# Reading a Minibinder Interface on a TfoX N-terminal Domain, One Replacement at a Time

The target is a TfoX N-terminal domain-containing protein from Rhodobacterales.

Target sequence: MATDPGFLEFAHDLFAPLGPITTKRLFGGTGLYVGDAMFAAIINDIIYMKADGALIDAYQGEGSEPFSYGSKTGTRVIPGLTSLPEAALDDPEEALTWARKSLICAEETAARKRAKAR

Starting binder sequence: DEDEDRQYDEAQNELDEFLDEADRRGLSKGEIRRYFEELKRRVSNRFSREVLDMLDEEFDSIDDQ

Here is the predicted structure of the unmutated complex.
């Protein structure tokens, strides 16, 4: 199975206060959306959070690491998808604090996509 | 469904081959973005709307800084 159903349910419950969450396939895993904004993804049973600029540095300061995968030309690193800190997995209020920041980044990306498509 | 799974795999391969070629040629970000739009047009008849949207989202994630 691409994403463990129990882990998906855990992540859904963790982030439920953000609003209605929908899912779509992404990177061989599952993207998590509020509206059309992908704020997180579950890949290989790791929760990755959307981030840019200073938010990437803030995540890194808490031990977060970027998603990466292998291609024929080497390893591709995606700094804008960075793991949820392990401390936040046991602290729902901390997880939501991170998730609200990630959602802002995701909403900015979604807004750019909507403007481009018009 | 089995056809959508096949389309997803094919779209992933198209994106990976595109990015590998872009790396090999040393393309700028502007060139990559332009050629990605051309890729989407070229493959639009092969993939469902959902698969094309996934392809676009995956490219944006890779291209985003």
């Amino acid at each position: 199975m691409a994403t463990d159903p129990g882990f998906l349910e855990f992540a859904h419950d963790l982030f439920a206060p953000l609003g209605p969450i929908t899912t779509k396939r992404l990177f061989g895993g599952t993207g998590l959306y509020v509206g059309d904004a992908m704020f997180a993804a579950i890949i290989n049973d790791i929760i990755y959070m959307k981030a840019d600029g200073a938010l990437i540095d803030a995540y890194q300061g808490e031990g977060s690491e970027p998603f990466s995968y292998g291609s024929k030309t080497g390893t591709r690193v995606i700094p804008g998808l960075t793991s949820l800190p392990e401390a936040a997995l046991d602290d729902p209020e901390e997880a939501l604090t991170w998730a609200r920041k990630s959602l802002i980044c995701a909403e900015e990306t979604a807004a750019r996509k909507r403007a481009k498509a018009r | 469904d089995e056809d959508e799974d096949r389309q997803y795999d094919e779209a992933q391969n198209e994106l990976d081959e595109f990015l590998d070629e872009a790396d090999r040629r040393g393309l700028s970000k502007g060139e990559i973005r332009r050629y990605f739009e051309e890729l989407k047009r070229r493959v639009s008849n092969r993939f469902s709307r959902e698969v094309l949207d996934m392809l676009d989202e995956e490219f944006d994630s890779i291209d985003d800084q």

Every structure and every change in binding described here is computed; none has been measured in a laboratory.

## 1. D23A

Asp23 sits on the binder's first helix, where its negative charge forms a salt bridge with the target's Arg76. The mutant puts alanine there, a small side chain with no charge. What happens to binding when this salt bridge is given up?

Prediction: the replacement is predicted to improve binding, so D23A is carried forward. Ala23 makes no lasting contact of its own. Elsewhere, the binder's Asp53 gains a salt bridge with the target's Lys24, and the binder's Ile62 now packs against Arg76. One likely reason the loss is tolerated is that the binder's Asp20 still pairs with Arg76, leaving the charge of Asp23 partly redundant.

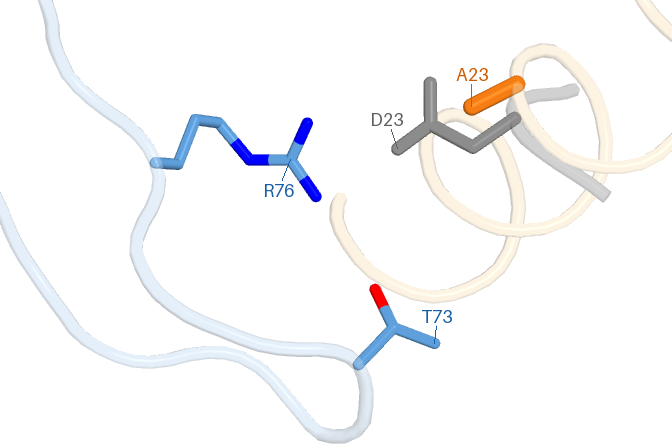
Close-up of D23A, with the old side chain in gray, the new one in orange and the target's Thr73 and Arg76 in blue. These views use one predicted model apiece and draw its polar contacts as dashes; a bond that most other predictions lack is treated as absent in the text.

## 2. Y8R

Tyr8 is also on the first helix. Its aromatic ring lies against the target's Arg25. The mutant swaps it for arginine, which is long, flexible and positively charged. Can arginine take over beside another arginine?

Prediction: this replacement is predicted to impair binding severely, and the best design so far stays as it was. The model finds no reliable placement for the mutant, so there are no new contacts to read. A plausible cause is charge: Arg8 would bring a second positive group close to the target's Arg25, where the tyrosine ring had offered a neutral surface.

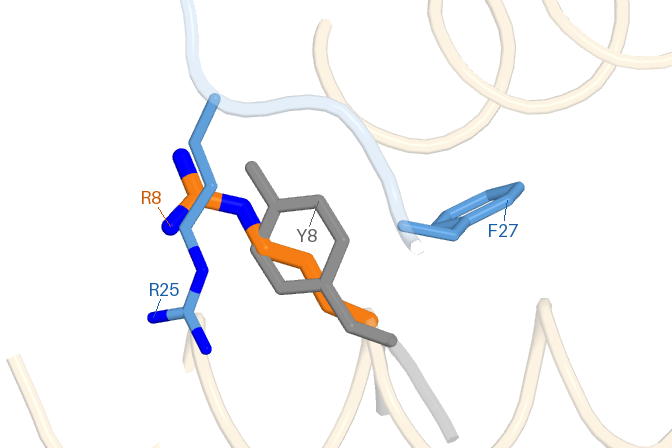
Close-up of Y8R, with the target's Arg25 and Phe27 drawn.

## 3. D64P

Asp64 lies in the loop at the binder's C-terminal end, forming salt bridges with the target's Lys50 and Arg112. Proline is uncharged and rigid. Does the tail need its acid?

Prediction: binding is predicted to stay about the same, and the replacement is not carried forward. Pro64 rests against the target's Asp52, Ile56, Pro79 and Gly80. Other contacts rearrange too: the binder's Glu57 gains a salt bridge with Lys50, while the binder's Ser61 loses its packing on Phe27. The likely reading is an even trade, with new nonpolar contact making up for the lost charge pairing.

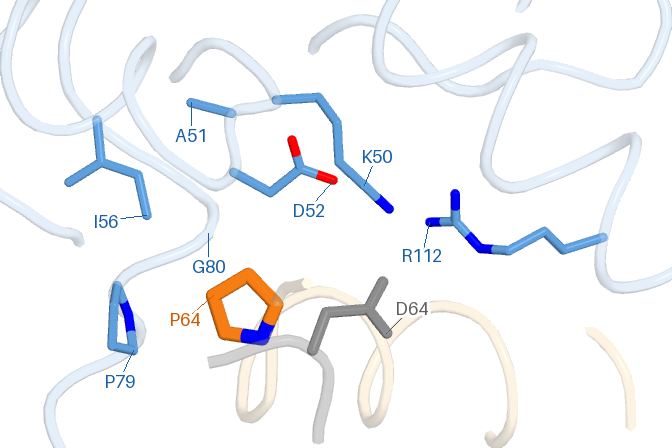
Close-up of D64P, with the target's Lys50, Ala51, Asp52, Ile56, Pro79, Gly80 and Arg112 drawn.

## 4. D20A/D60Y

Two aspartates change together. Asp20, on the first helix, hydrogen-bonds to the target's Ser71 and Thr73, packs on Thr73 and forms a salt bridge with Arg76. Asp60, on the third helix, packs on the target's Lys113 and pairs with its charge. Alanine replaces the first and tyrosine the second. Can the interface spare both acids?

Prediction: the double mutant is predicted to impair binding severely, so neither replacement is kept. Ala20 only grazes Lys72 and Thr73. Tyr60 still packs on Lys113 but cannot form the salt bridge. The whole binder shifts, and its first helix leans on the target's Phe27 instead. Losing negative charge opposite Arg76 and Lys113 probably contributes, though this mutant cannot divide the blame between the two positions.

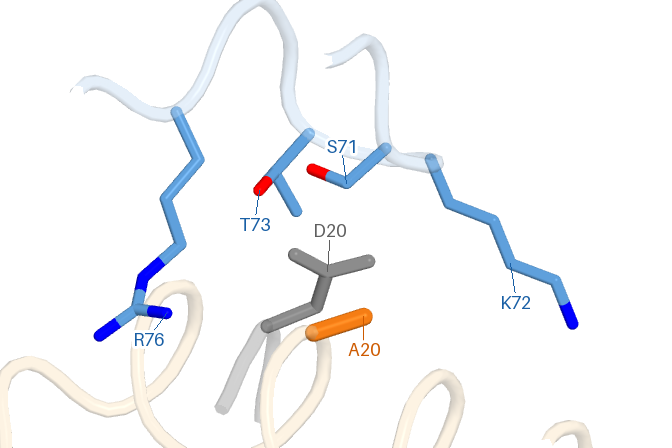
Close-up of D20A, with the target's Ser71, Lys72, Thr73 and Arg76 drawn.

## 5. L19V/D56R

Leu19, on the first helix, packs on the target's Arg76. Asp56, on the third, forms a salt bridge with the target's Lys113. Valine is a slightly shorter hydrophobic residue, whereas arginine reverses the charge at position 56. How does the interface take a subtle change and a drastic one at once?

Prediction: binding is predicted to be severely impaired, and the best design so far is unchanged. No dependable pose emerges for either new side chain. Arg56 would probably repel Lys113, which its predecessor attracted, but the pairing leaves the effect of L19V unknown.

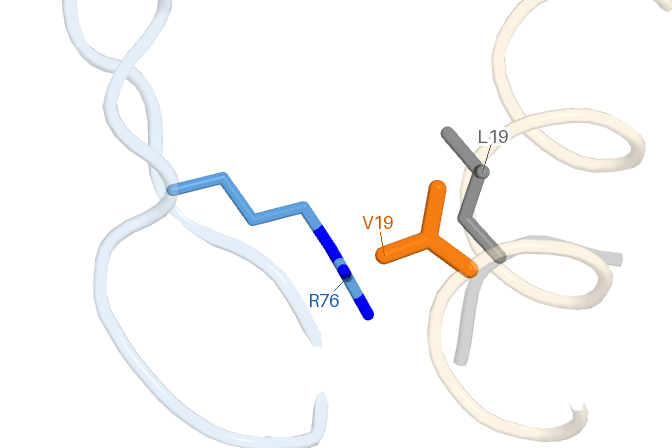
Close-up of L19V, with the target's Arg76 drawn.

## 6. D64N

Back to the C-terminal loop, where Asp64 forms salt bridges with the target's Lys50 and Arg112. Asparagine has nearly the same shape but no charge. Is it the charge here that matters?

Prediction: the mutant is predicted to bind about as well as its parent, and the replacement is not adopted. Asn64 makes only slight contact with the target's Asp52 and Arg112. Together with the proline mutant, this suggests that the salt bridges at position 64 add little to predicted binding, perhaps because a charged side chain in a terminal loop is only loosely held.

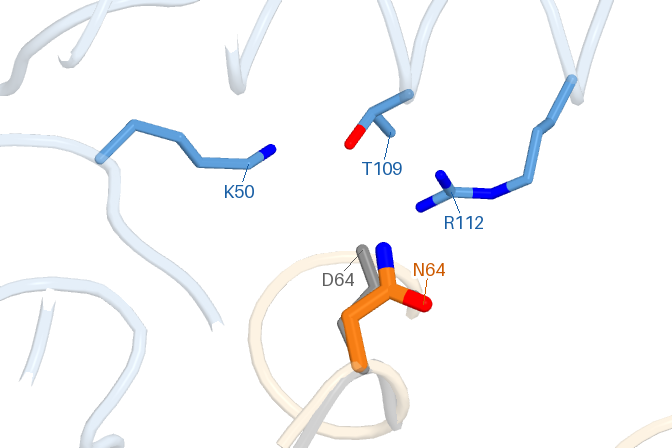
Close-up of D64N, with the target's Lys50, Thr109 and Arg112 drawn.

## 7. D60N

Asp60, on the third helix, packs on the target's Lys113 and forms a salt bridge with it. Here asparagine replaces it alone, removing the charge while barely altering the size. Does this position behave like the tail?

Prediction: no. The mutant is predicted to impair binding severely, and Asp60 stays. The model offers no trustworthy pose from which to read new contacts. Since size hardly changes, the likeliest explanation is the missing negative charge opposite Lys113. With no partner, that lysine would be costly to bury.

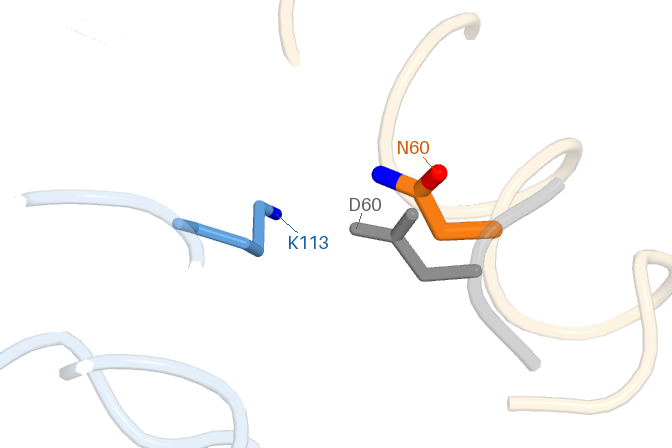
Close-up of D60N, with the target's Lys113 drawn.

## 8. E58N/D60L

Glu58 sits on the third helix, packing on the target's Leu26 and Phe27, while its side chain hydrogen-bonds to the backbone of Phe27. Asp60 holds Lys113 as before. The mutant carries asparagine at 58, shorter and uncharged, and leucine at 60, hydrophobic. Could a greasy residue serve beside the lysine?

Prediction: the pair is predicted to impair binding severely, and both original residues remain. Neither new side chain is placed with any certainty. Leu60 cannot pair with the charge on Lys113, which fits the result with asparagine at the same position. What E58N contributes cannot be separated out.

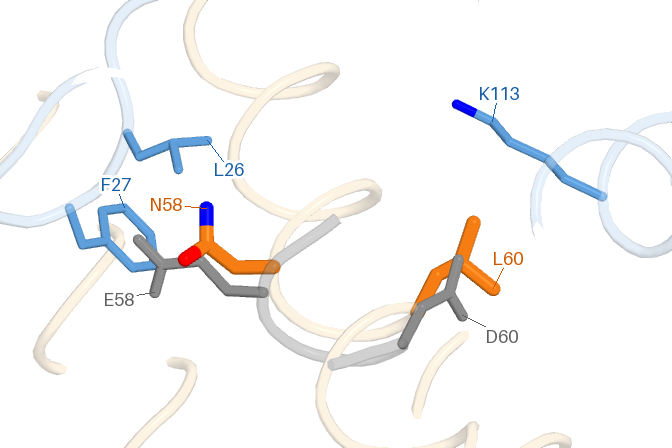
Close-up of E58N and D60L, with the target's Leu26, Phe27 and Lys113 drawn.

## 9. E17K

Glu17 is on the first helix and makes no lasting contact with the target. Lysine turns its negative charge positive. Does a residue that touches nothing matter?

Prediction: the mutant is predicted to impair binding, though less drastically than several others, and glutamate is retained. Lys17 makes no lasting contact either. The changes appear elsewhere: the binder's Arg33 comes close to the like-charged Lys116 of the target, Asp53 loses its salt bridge with Lys24, and Glu57 loses its contacts with Tyr33. The target surface facing the binder is rich in arginine and lysine, so an added positive charge may be unfavorable even at a distance.

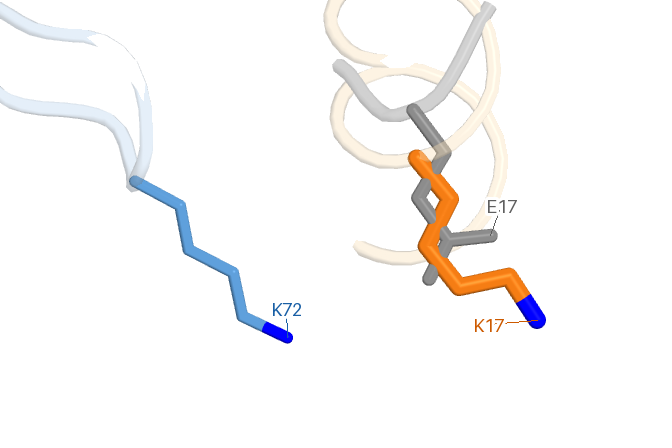
Close-up of E17K, with the target's Lys72 drawn.

## 10. M54L

Met54, on the third helix, packs against the target's Leu26. Leucine is also hydrophobic and of similar size, but it is branched and less flexible. Is one hydrophobic residue as good as another?

Prediction: the mutant is predicted to impair binding severely, so methionine stays. The modelled pose is too uncertain to show what Leu54 touches. The contacts do not explain so large an effect from so mild a replacement. A difference in shape is possible, but remains a guess.

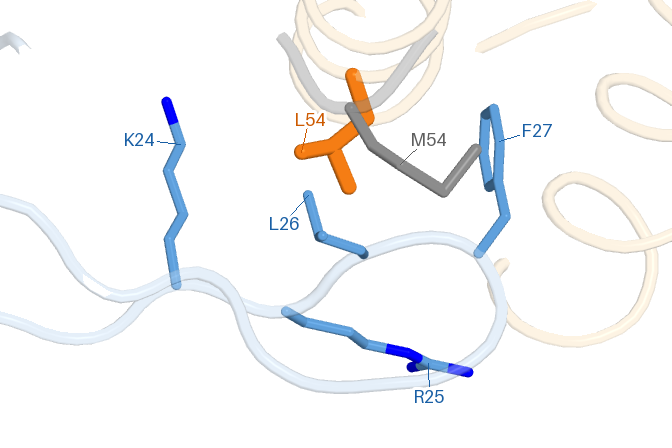
Close-up of M54L, with the target's Lys24, Arg25, Leu26 and Phe27 drawn.

## 11. E17Y/E58S

Glu17 on the first helix has no lasting target contact. Glu58 on the third packs on the target's Leu26 and Phe27, and its side chain hydrogen-bonds to the backbone of Phe27. Tyrosine goes in at 17 and the much smaller serine at 58. Can serine do glutamate's work?

Prediction: this double mutant is predicted to impair binding severely, and the best design so far stands. Ser58 keeps the hydrogen bond to the backbone of Phe27 and some packing on its ring, but loses Leu26. Tyr17 touches nothing steadily. The binder shifts, and the first helix gives up contacts with Tyr69, Thr73 and Arg76 on the target. Serine's short side chain probably holds this spot less well, but E17Y may share the blame.

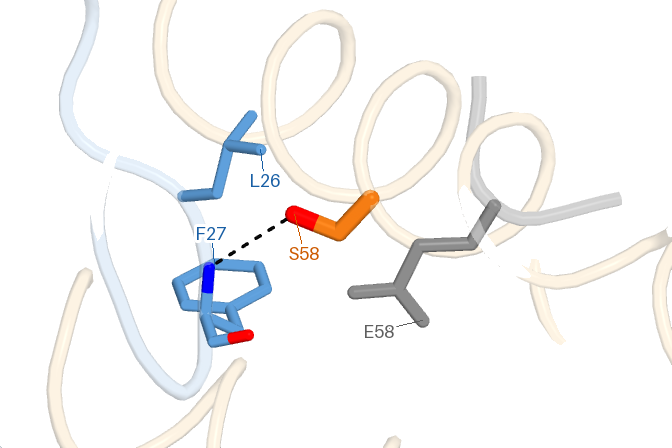
Close-up of E58S, with the target's Leu26 and Phe27 drawn.

## 12. D5L/L19R

Two first-helix residues change. Asp5 forms a salt bridge with the target's Arg25, and Leu19 packs on the target's Arg76. Leucine replaces the acid, and arginine replaces the leucine. What does this do to the two arginine sites?

Prediction: binding is predicted to be severely impaired, and nothing is carried forward. Neither new residue has a pose worth interpreting. The likely problem is charge: one mutant removes an acid near Arg25 and adds a positive group near Arg76. The separate shares remain unresolved.

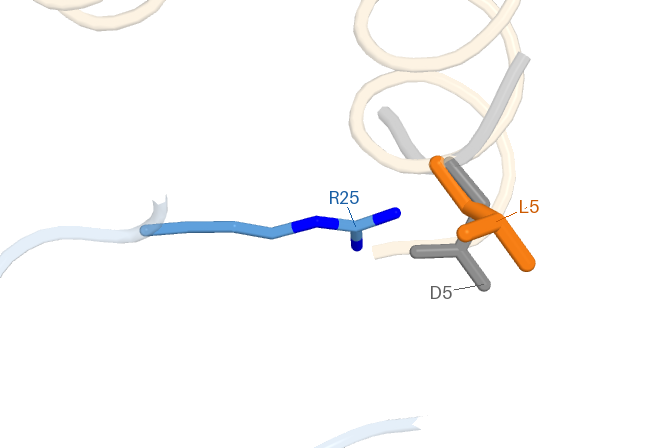
Close-up of D5L, laid onto the earlier design's pose, with the target's Arg25 drawn.

## 13. S61L

Ser61, on the third helix, makes modest contact with the target's Phe27. Leucine is larger and hydrophobic. Is there room, and a use, for more side chain here?

Prediction: the replacement is predicted to improve binding, and S61L joins D23A in the best design so far. Leu61 packs on the target's Phe27, Met38, Lys50 and Leu81, although the binder's Glu57 loses packing on Tyr33 and Met38. The gain probably comes from covering a largely hydrophobic patch that serine was too small and polar to fill.

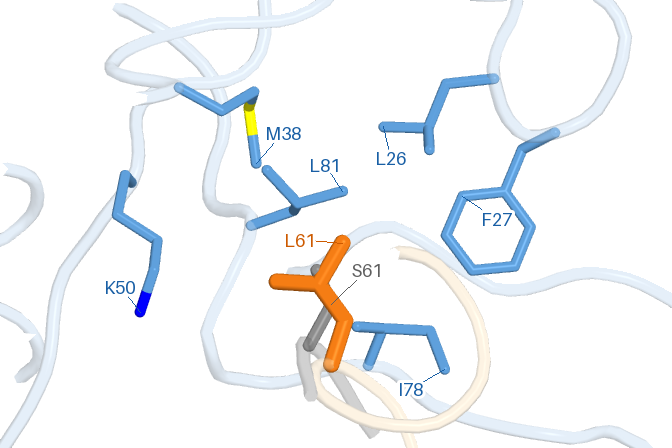
Close-up of S61L, with the target's Leu26, Phe27, Met38, Lys50, Ile78 and Leu81 drawn.

## 14. Q12D/M54S

Gln12, on the first helix, only brushes the target's Phe27 and Tyr69. Met54, on the third, packs on the target's Arg25 and Leu26. Aspartate brings a negative charge to 12, and serine a short polar side chain to 54. Do these polar replacements suit the site?

Prediction: the mutant is predicted to impair binding severely, and neither replacement is kept. Asp12 packs on Phe27. The side chain of Ser54 hydrogen-bonds to the backbone of Arg25, but the methionine's packing is gone. Serine is probably too small to replace that hydrophobic contact, though Q12D has not been tested alone.

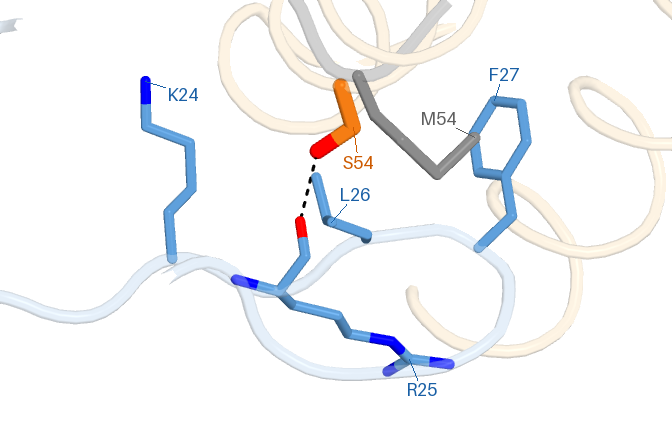
Close-up of M54S, with the target's Lys24, Arg25, Leu26 and Phe27 drawn.

## 15. Q12D/D64P

Aspartate returns at position 12, where glutamine has only light contact with the target's Phe27 and Tyr69. This time its companion is proline at 64, in the C-terminal loop, where aspartate now lightly touches the target's Lys50 and Arg112. Does a different partner change the result?

Prediction: the pair is predicted to improve binding, and both replacements are carried forward. Asp12 forms a salt bridge with the target's Arg25, while Pro64 makes no lasting contact. In exchange, the binder's Asp5 loses its salt bridge with Arg25, and Asp16 loses its contacts with Tyr69. The new charge pairing is a likely source of the gain, but the two replacements are not separated.

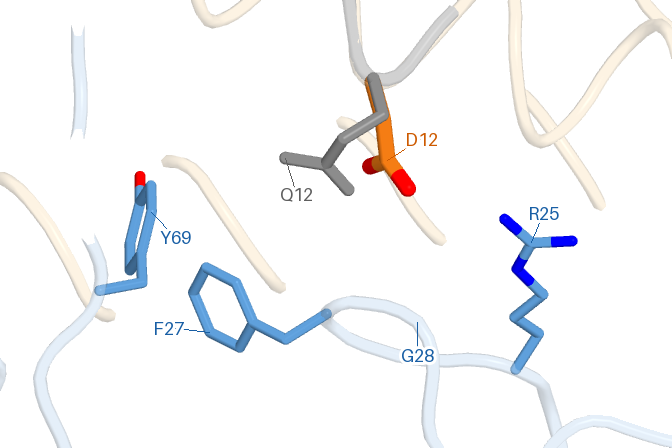
Close-up of Q12D, with the target's Arg25, Phe27, Gly28 and Tyr69 drawn.

## 16. E57T

Glu57, on the third helix, packs on the target's Leu26, hydrogen-bonds to Tyr33 and forms a salt bridge with Lys113. Threonine is shorter and uncharged. Are all three contacts needed?

Prediction: binding is predicted to be about the same, and glutamate stays in the best design so far. Thr57 keeps only the packing on Leu26, and the binder's Asp60 loses its packing on Lys113. The surviving hydrophobic contact may be the part of Glu57's role that counts most.

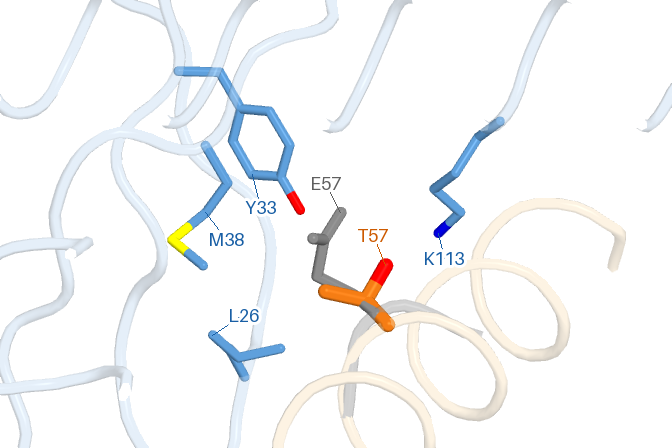
Close-up of E57T, with the target's Leu26, Tyr33, Met38 and Lys113 drawn.

## The best design overall

The best design carries D23A/S61L/Q12D/D64P and is predicted to bind far better than the starting binder.

Final binder sequence: DEDEDRQYDEADNELDEFLDEAARRGLSKGEIRRYFEELKRRVSNRFSREVLDMLDEEFDLIDPQ

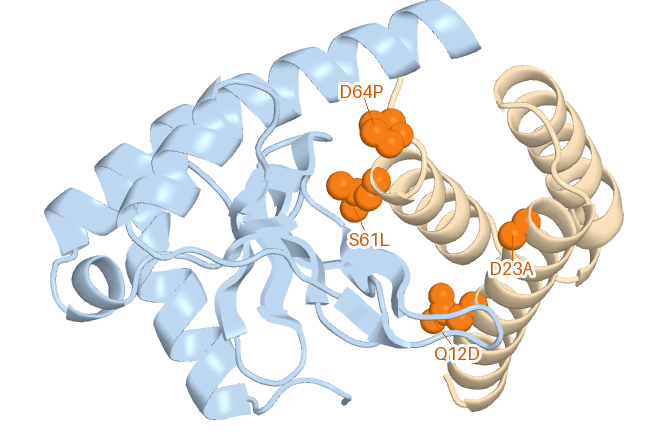
The whole final complex, with the target in pale blue, the binder in pale orange and the side chains that differ from the start as orange spheres.

## What this target wants from a binder

The predictions favor acids opposite the target's basic residues, but only in certain places. Asp60 is the clearest case: asparagine alone is predicted to be very harmful, and the mutants with leucine or tyrosine there also fare badly. Keep an aspartate facing Lys113. On the first helix, Asp9 and Asp12 pair with Arg25 in the final model, while Asp16 and Asp20 pair with Arg76. Asp20 was changed only alongside Asp60, so its own importance is likely rather than shown.

Not every acid earns its place. Asp23 is better as alanine, Asp64 can be replaced with little predicted effect, and Glu57 tolerates threonine.

The predictions also favor hydrophobic contact around Phe27. Leucine at 61 covers Phe27, Met38 and Leu81, and methionine at 54 packs by Arg25 and Leu26. Even leucine is a poor substitute at 54. Keep the aromatic ring of Tyr8 against Arg25. Leu19 and Glu58 are best left alone, although their mutants always carried a second replacement.

Above all, avoid adding positive charge on the side facing the target: arginine at 8 and lysine at 17 are both predicted to hurt, and the mutants with arginine at 19 or 56 point the same way.